The target is Immunity protein 42, from Enterocloster, possibly just one domain of it.

Target sequence: MLIGNPDKFAFLLEIVPEWSDDTFINGMLYVFINGAQYPKTLRTTTLSDDIYYLVDNSSFIHPKINDELFSLDAKTLFEKLCEITFPSAMEDNNDFDYLIPLTELASEKYQIYIVSSKMSIKILVGHYIDNDQIYFDDEVSMDLEEFEVIKQKMQNYYLKYIKQ

Starting nanobody, numbered sequentially along the chain: QVQLVESGGGLVQTGDSLRLSCAASGRMLGIYAMGWFRQAPGKERELVAAIMLMNGRTYYADFAKGRFTISRDNAKNMLYLRMSSLKPEDTAVYYCAAGPTLTERSIKRGDVYWGQGTQVTVSS

Predicted structure:
Amino acid sequence: MLIGNPDKFAFLLEIVPEWSDDTFINGMLYVFINGAQYPKTLRTTTLSDDIYYLVDNSSFIHPKINDELFSLDAKTLFEKLCEITFPSAMEDNNDFDYLIPLTELASEKYQIYIVSSKMSIKILVGHYIDNDQIYFDDEVSMDLEEFEVIKQKMQNYYLKYIKQ
Amino acid sequence: QVQLVESGGGLVQTGDSLRLSCAASGRMLGIYAMGWFRQAPGKERELVAAIMLMNGRTYYADFAKGRFTISRDNAKNMLYLRMSSLKPEDTAVYYCAAGPTLTERSIKRGDVYWGQGTQVTVSS
Repeated sequence: MLIGNPDKFAFLLEIVPEWSDDTFINGMLYVFINGAQYPKTLRTTTLSDDIYYLVDNSSFIHPKINDELFSLDAKTLFEKLCEITFPSAMEDNNDFDYLIPLTELASEKYQIYIVSSKMSIKILVGHYIDNDQIYFDDEVSMDLEEFEVIKQKMQNYYLKYIKQ
Repeated sequence: QVQLVESGGGLVQTGDSLRLSCAASGRMLGIYAMGWFRQAPGKERELVAAIMLMNGRTYYADFAKGRFTISRDNAKNMLYLRMSSLKPEDTAVYYCAAGPTLTERSIKRGDVYWGQGTQVTVSS
């Protein structure tokens, strides 16, 4: 099932009943940003966990408003959101308020962040290599009404196919 | 790099309680989950409990349900495992773990950080 516009922002979700049991629903999860697929390889995932994390009061459901961050250029914004979420300084706590929680992408070393203004949202994707080598990959923007449709469809997907 | 240091292991009697601690240090880049594994002599390492850092959701192996409690101090990068009603079959080295997930795939890829382990011995 495709939710959203793959040329902009979308989820591709497929349940594979043969891989699933009473505890876990397994299948495939891909994110599309500006026509690019994430992760880049064919992967199986525990859909029930990732969809639950996504819809359970996450940054995807409640994008945090921060007009100062939102105004930054894409690469600078990605780097700041990464530092907020996974700070280098030992005294700083993790702040997951900007992270879209997808463990399948995390296993492939991708990070997806979301930040809102009063009128629109930005979604950013990047990746890292060992030893703190962190790379910005892409950014997409959309208005809040467009994003709300995607959010509601994902919530409905959870209720219909995941929640038991 | 993330470094994990366990403490709190020891020799206890059947029915006793014990609390394990894990101090995490270093940048937690891409770390979404922490947990406890155990390995008894001659057995494969097995998950005991896990916690998702962003929402606090917990997962337990069947043998741990109702007896063990995983928790995290959100400010101090400390992970705990409270073990109660201990049995001789709980005797093992207990390892703290952190990674993007704590699945077999993440472990095989080398994406999981491990502590050195702490011995728990439960006598009859």

Every structure and outcome here is a computed prediction, not a measurement.

## Round 1: Position 101

We try Thr101→Ser against the target, and the prediction is an improvement. This CDR3 threonine grazes the target's Thr103 and Ser107; serine, a methyl group smaller, grazes only Thr103. Nearby, binder Arg105 gains a hydrogen bond to target Thr46 and loses one to the Thr44 backbone, so perhaps the loop settles differently. This becomes our parent sequence.

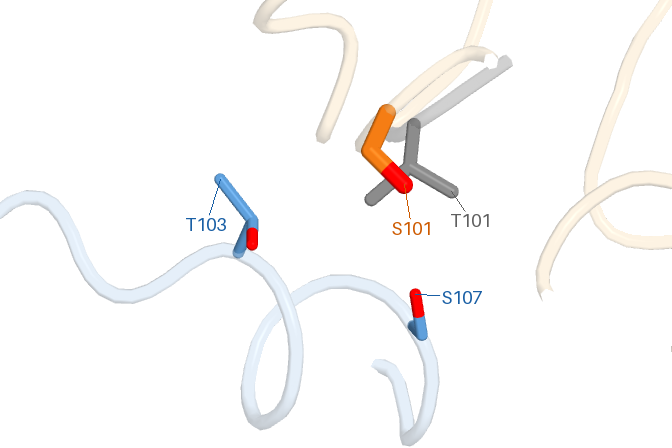
Thr101→Ser beside target Thr103 and Ser107, with the old side chain gray, the new one orange and target residues blue. Only one of the repeated predictions is pictured each time, with dashes for its possible hydrogen bonds; the description keeps to bonds found in a majority of the models.

## Round 2: Positions 26, 30 and 55

With Gly26→Asp, Gly30→Asp and Asn55→Ile on the binder, predicted binding falls far below the parent's. Both CDR1 glycines lose their light target contacts, and the pose shifts. In CDR2, position 55 leaves the neighborhood of target Tyr52 and Tyr53 to rest against Phe86 and Tyr128. We can't single out a cause, and we keep the parent.

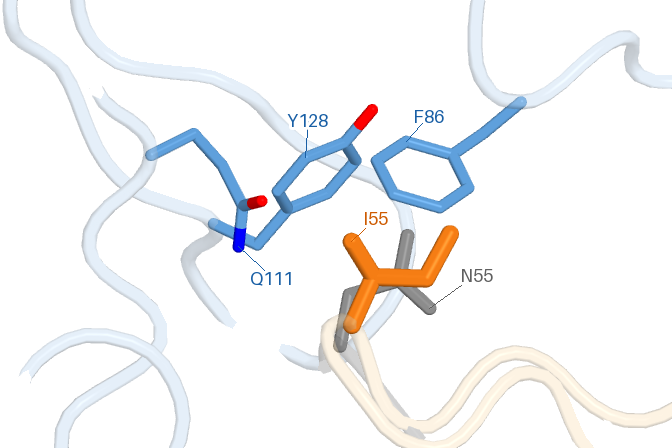
Asn55→Ile near target Phe86, Gln111 and Tyr128, with the old binder laid onto the new pose.

## Round 3: Positions 32, 52 and 100

The binder bearing Tyr32→Phe, Met52→Ile and Pro100→Thr is predicted to stick far worse than the parent. Without its hydroxyl, the CDR1 ring loses target Phe86, and CDR2's Ile52 only brushes target Tyr53, where methionine fitted closely. CDR3's Thr100 hydrogen-bonds to target Ser107, but that apparently doesn't compensate. We drop all three.

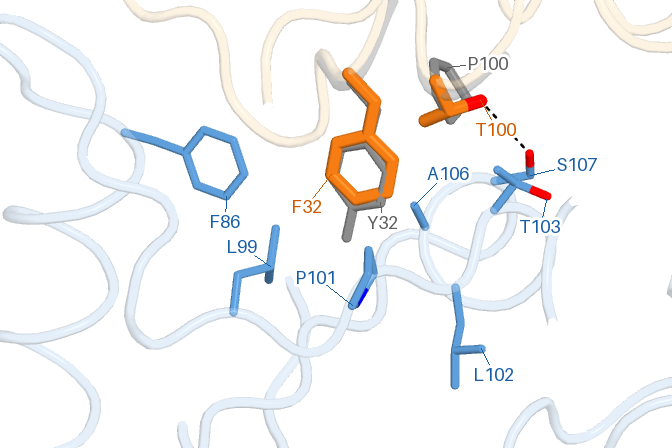
Tyr32→Phe and Pro100→Thr with target Phe86, Leu99, Pro101, Ala106 and Ser107.

## Round 4: Position 53

Carrying Leu53→Lys, the binder is expected to attach far less firmly. Leucine in CDR2 lies against target Phe96. Lysine keeps that contact and adds a hydrogen bond to target Asn94, but a charge probably suits this greasy spot poorly. Leucine stays.

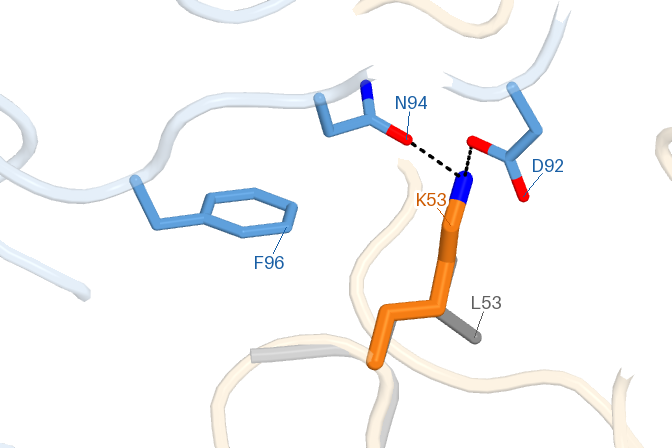
Leu53→Lys near target Asp92, Asn94 and Phe96.

## Round 5: Position 30

Against the target, Gly30→Ser is a probable impairment. The CDR1 glycine skims target Phe86, Ala106, Gln111 and Tyr128. Serine presses against Ala106 and Tyr128 and hydrogen-bonds to the latter, while binder Pro100 loses target Ser107. Even a small side chain may crowd this spot, so we keep glycine.

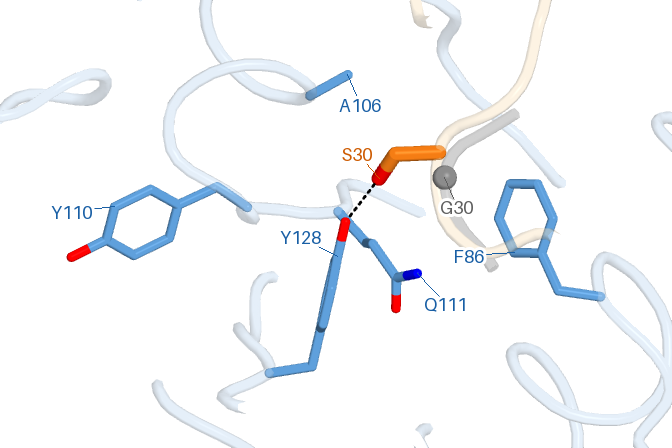
Gly30→Ser among target Phe86, Ala106, Gln111 and Tyr128.

## Round 6: Position 100

Put Pro100→Ser on the binder, and predicted binding is about level with the parent's. Proline meets target Ala106 and Ser107, and serine meets only Ala106. The proline ring seems dispensable, but we don't adopt serine.

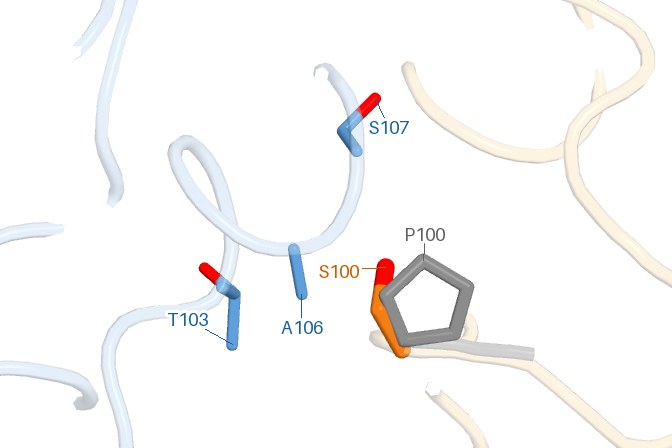
Pro100→Ser beside target Thr103, Ala106 and Ser107.

## Round 7: Position 27

The binder bearing Arg27→Tyr sticks far worse than the parent in the model. This CDR1 arginine forms a salt bridge with target Glu83 and a hydrogen bond to the Phe86 backbone. Tyrosine lies along target Phe86, Ser88 and Asp132 but makes neither bond, which likely explains the drop. Arginine stays.

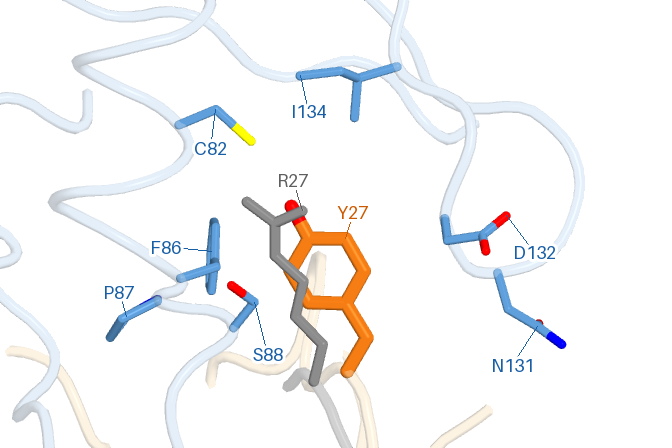
Arg27→Tyr near target Phe86, Ser88 and Asp132.

## Round 8: Positions 31 and 59

Carrying Ile31→Glu and Tyr59→Lys, the binder is predicted to attach about as firmly as before. CDR1's position 31 only grazes target Phe86 either way. In CDR2, position 59 trades a hydrogen bond to target Tyr53 for a salt bridge with Asp49, possibly an even exchange. We keep neither mutation.

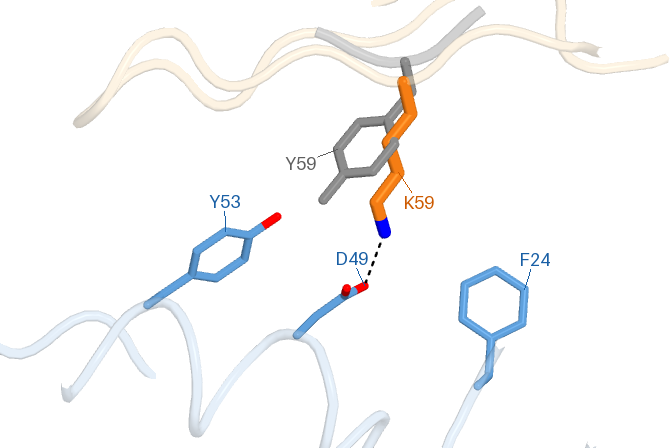
Tyr59→Lys near target Phe24, Asp49 and Tyr53.

## Round 9: Positions 29, 31 and 59

Against the target, Leu29→Met, Ile31→Thr and Tyr59→Val together are a probable wash. In CDR1, methionine keeps leucine's contacts with target Phe86, Tyr128, Asn131 and Ile134, reaches Cys82 and adds backbone hydrogen bonds. Binder Thr31 stays peripheral, and Val59 loses the bond to target Tyr53. These positions look tolerant, though gains and losses could be cancelling. The parent stands.

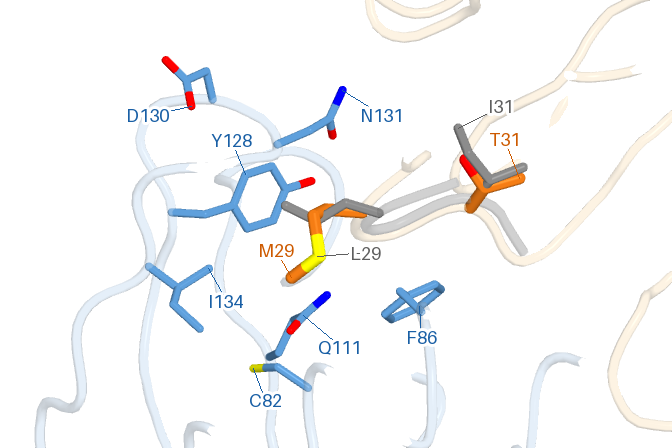
Leu29→Met and Ile31→Thr with target Cys82, Phe86, Tyr128, Asn131 and Ile134.

## Round 10: Positions 26, 30 and 32

With Gly26→Ser, Gly30→Ile and Tyr32→Arg on the binder, predicted binding is far down, and the model can't place the binder reliably. The parent's Tyr32 nestles against target Phe86, Leu99 and Pro101. A charge there, or bulk at binder position 30, could be disruptive, but we have no trustworthy new contacts to check. We discard the set.

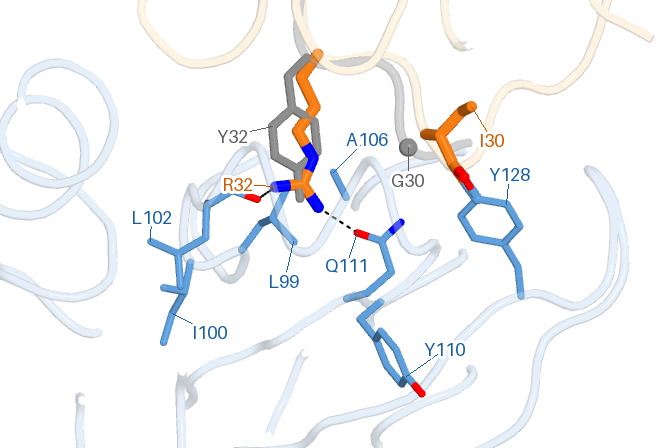
Tyr32→Arg and Gly30→Ile near target Leu99, Ala106, Gln111 and Tyr128.

## Round 11: Positions 57 and 100

The binder bearing Arg57→Asp and Pro100→Ala is predicted to stick better than the parent. In CDR2, arginine leans on target Tyr52, while aspartate only brushes Tyr52 and Tyr53. Binder Ala100 keeps target Ala106 and lets go of Ser107. Elsewhere, binder Asp111 gains a salt bridge with target Arg43, which may help. We can't divide the credit, and both mutations enter the parent.

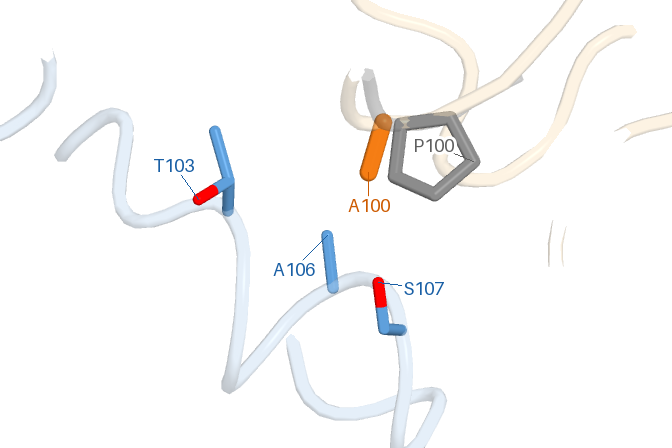
Pro100→Ala beside target Thr103, Ala106 and Ser107.

## Round 12: Positions 53 and 57

Carrying Leu53→Ile and Asp57→Gly, the binder is expected to attach less firmly. Isoleucine still meets target Phe96, while glycine gives up the faint contact with target Tyr52 and Tyr53. Altered branching or a floppier CDR2 might matter, but the contacts say little. We keep the parent.

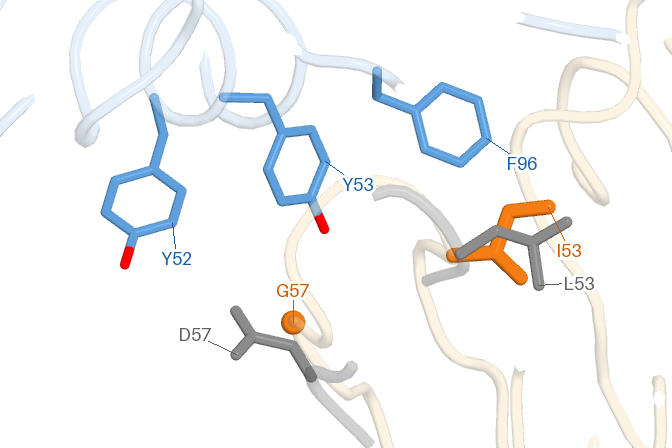
Leu53→Ile and Asp57→Gly with target Tyr52, Tyr53 and Phe96.

## Round 13: Position 106

Against the target, the binder's Ser106→Ala is a probable wash. Neither side chain at this CDR3 position makes lasting contact with the target, so the hydroxyl presumably contributes little. The parent is unchanged.

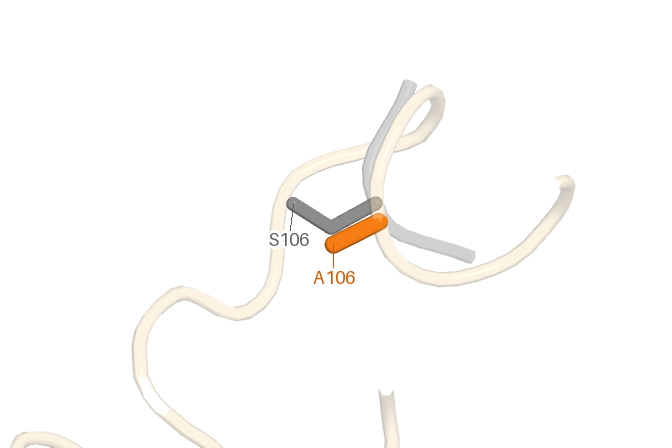
Ser106→Ala, with no target residue close enough to draw.

## Round 14: Positions 33, 106 and 107

With Ala33→His, Ser106→Ala and Ile107→Val on the binder, predicted binding rises above the parent's. In CDR1, alanine has no steady partner, but histidine lies against target Tyr53 and hydrogen-bonds to it. Binder Arg27 also gains a bond to the backbone of target Asn131. The two CDR3 positions stay out of contact, and Ser106→Ala alone changed little, so histidine is the likeliest contributor, though we haven't separated it from valine. All three go forward.

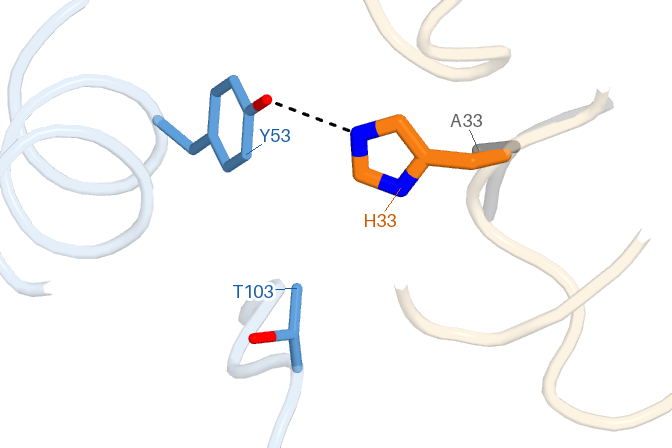
Ala33→His beside target Tyr53 and Thr103.

## Round 15: Positions 54 and 109

The binder bearing Met54→Thr and Arg109→Glu sticks worse than the parent in the model. In CDR2, the shorter threonine still meets target Phe96 and Pro101. In CDR3, glutamate turns a repulsion with target Arg43 into a salt bridge, but forfeits arginine's bridge to Glu104. Binder Arg27 also loses target Asn131. The losses seem to outweigh the new pairing, and we keep neither mutation.

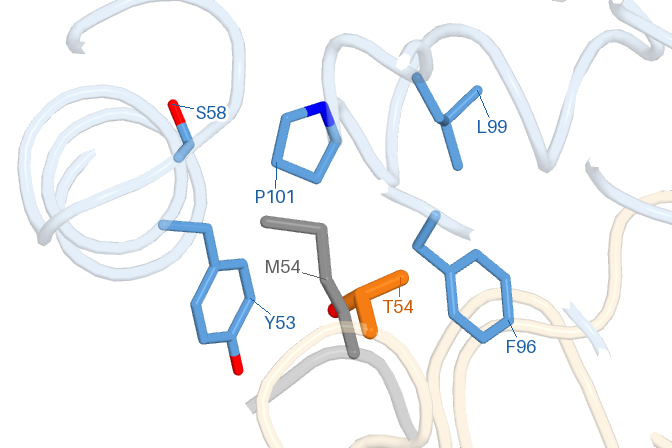
Met54→Thr near target Phe96, Leu99 and Pro101.

## Round 16: Positions 29 and 109

Carrying Leu29→Pro and Arg109→Met, the binder is predicted to attach less firmly. Proline, which has no backbone NH, loses leucine's backbone hydrogen bond to target Tyr128 and its contact with Ile134. Methionine merely grazes target Arg43 and cannot pair with Glu104. Either change could be responsible, and the parent stands.

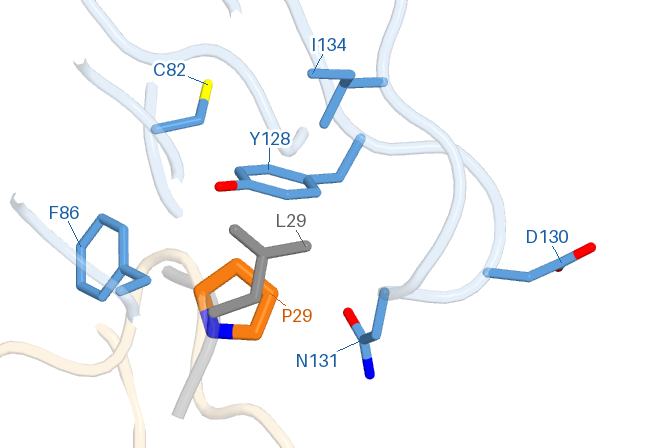
Leu29→Pro among target Phe86, Tyr128, Asn131 and Ile134.

## Round 17: Positions 27 and 32

Against the target, Arg27→Pro with Tyr32→Met is a probable impairment. Proline gives up all of arginine's contacts, including the bridge to target Glu83. Methionine retains only target Pro101 and Thr103 from tyrosine's broad footprint, and loses the hydrogen bond to Gln111. Both losses plausibly matter, so we keep the parent.

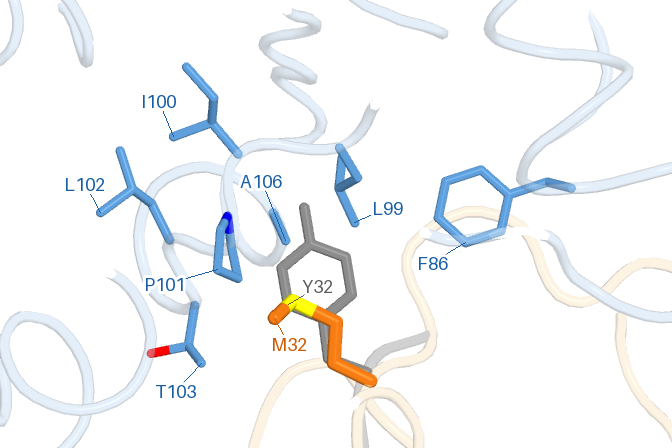
Tyr32→Met near target Phe86, Leu99, Pro101 and Thr103.

## Round 18: Positions 30, 31 and 100

With Gly30→Arg, Ile31→Leu and Ala100→Ser on the binder, predicted binding is far down, and no dependable pose emerges. Earlier designs tolerated serine at 100 and changes at 31. That casts suspicion on the bulky arginine, where glycine sat close to target Ala106 and Tyr128, but this is only an inference. We drop the set.

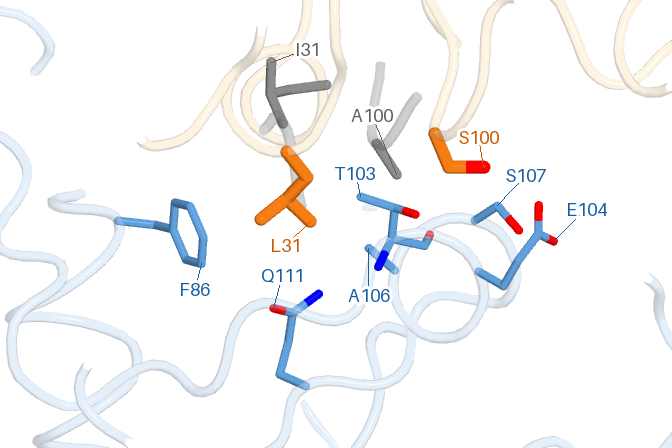
Ala100→Ser and Ile31→Leu with target Phe86, Thr103 and Ala106.

## What this target wants

The best design comes from round 14 and carries Ala33→His, Arg57→Asp, Pro100→Ala, Thr101→Ser, Ser106→Ala and Ile107→Val. It is predicted to bind far better than the starting nanobody, with a confidently modelled interface.

Final sequence: QVQLVESGGGLVQTGDSLRLSCAASGRMLGIYHMGWFRQAPGKERELVAAIMLMNGDTYYADFAKGRFTISRDNAKNMLYLRMSSLKPEDTAVYYCAAGASLTERAVKRGDVYWGQGTQVTVSS

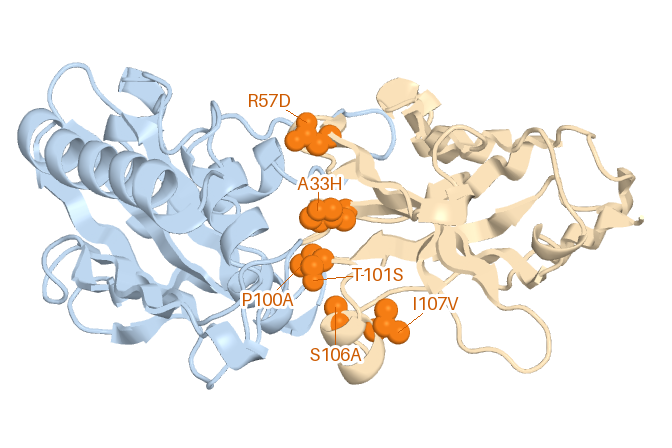
The whole final complex, with the target pale blue, the binder pale orange and side chains that differ from the start as orange spheres.

The predictions favor an interface anchored by CDR1. The binder's Arg27 pairs with target Glu83, a flexible hydrophobic residue at 29 meets target Phe86, Tyr128 and Ile134, and Gly30 leaves room. Binder Tyr32 covers the target's patch from Leu99 to Ala106 and bonds to Gln111, while His33 offers a polar ring to target Tyr53.

In CDR2, they favor hydrophobic Met52, Leu53 and Met54 against target Tyr53, Phe96 and Pro101. In CDR3, they favor small residues at 100 and 101 by target Thr103, with binder Arg105 bonding to target Thr44 and Thr46, Arg109 pairing with target Glu104, and Asp111 with target Arg43. Binder positions 31, 59 and 106 appear forgiving.

They argue against replacing the binder's Arg27, adding a side chain at 30 or putting lysine at 53, and, on evidence from combined mutations only, against replacing Tyr32 or Arg109. An extra hydrogen bond is not enough here if its side chain suits the site poorly.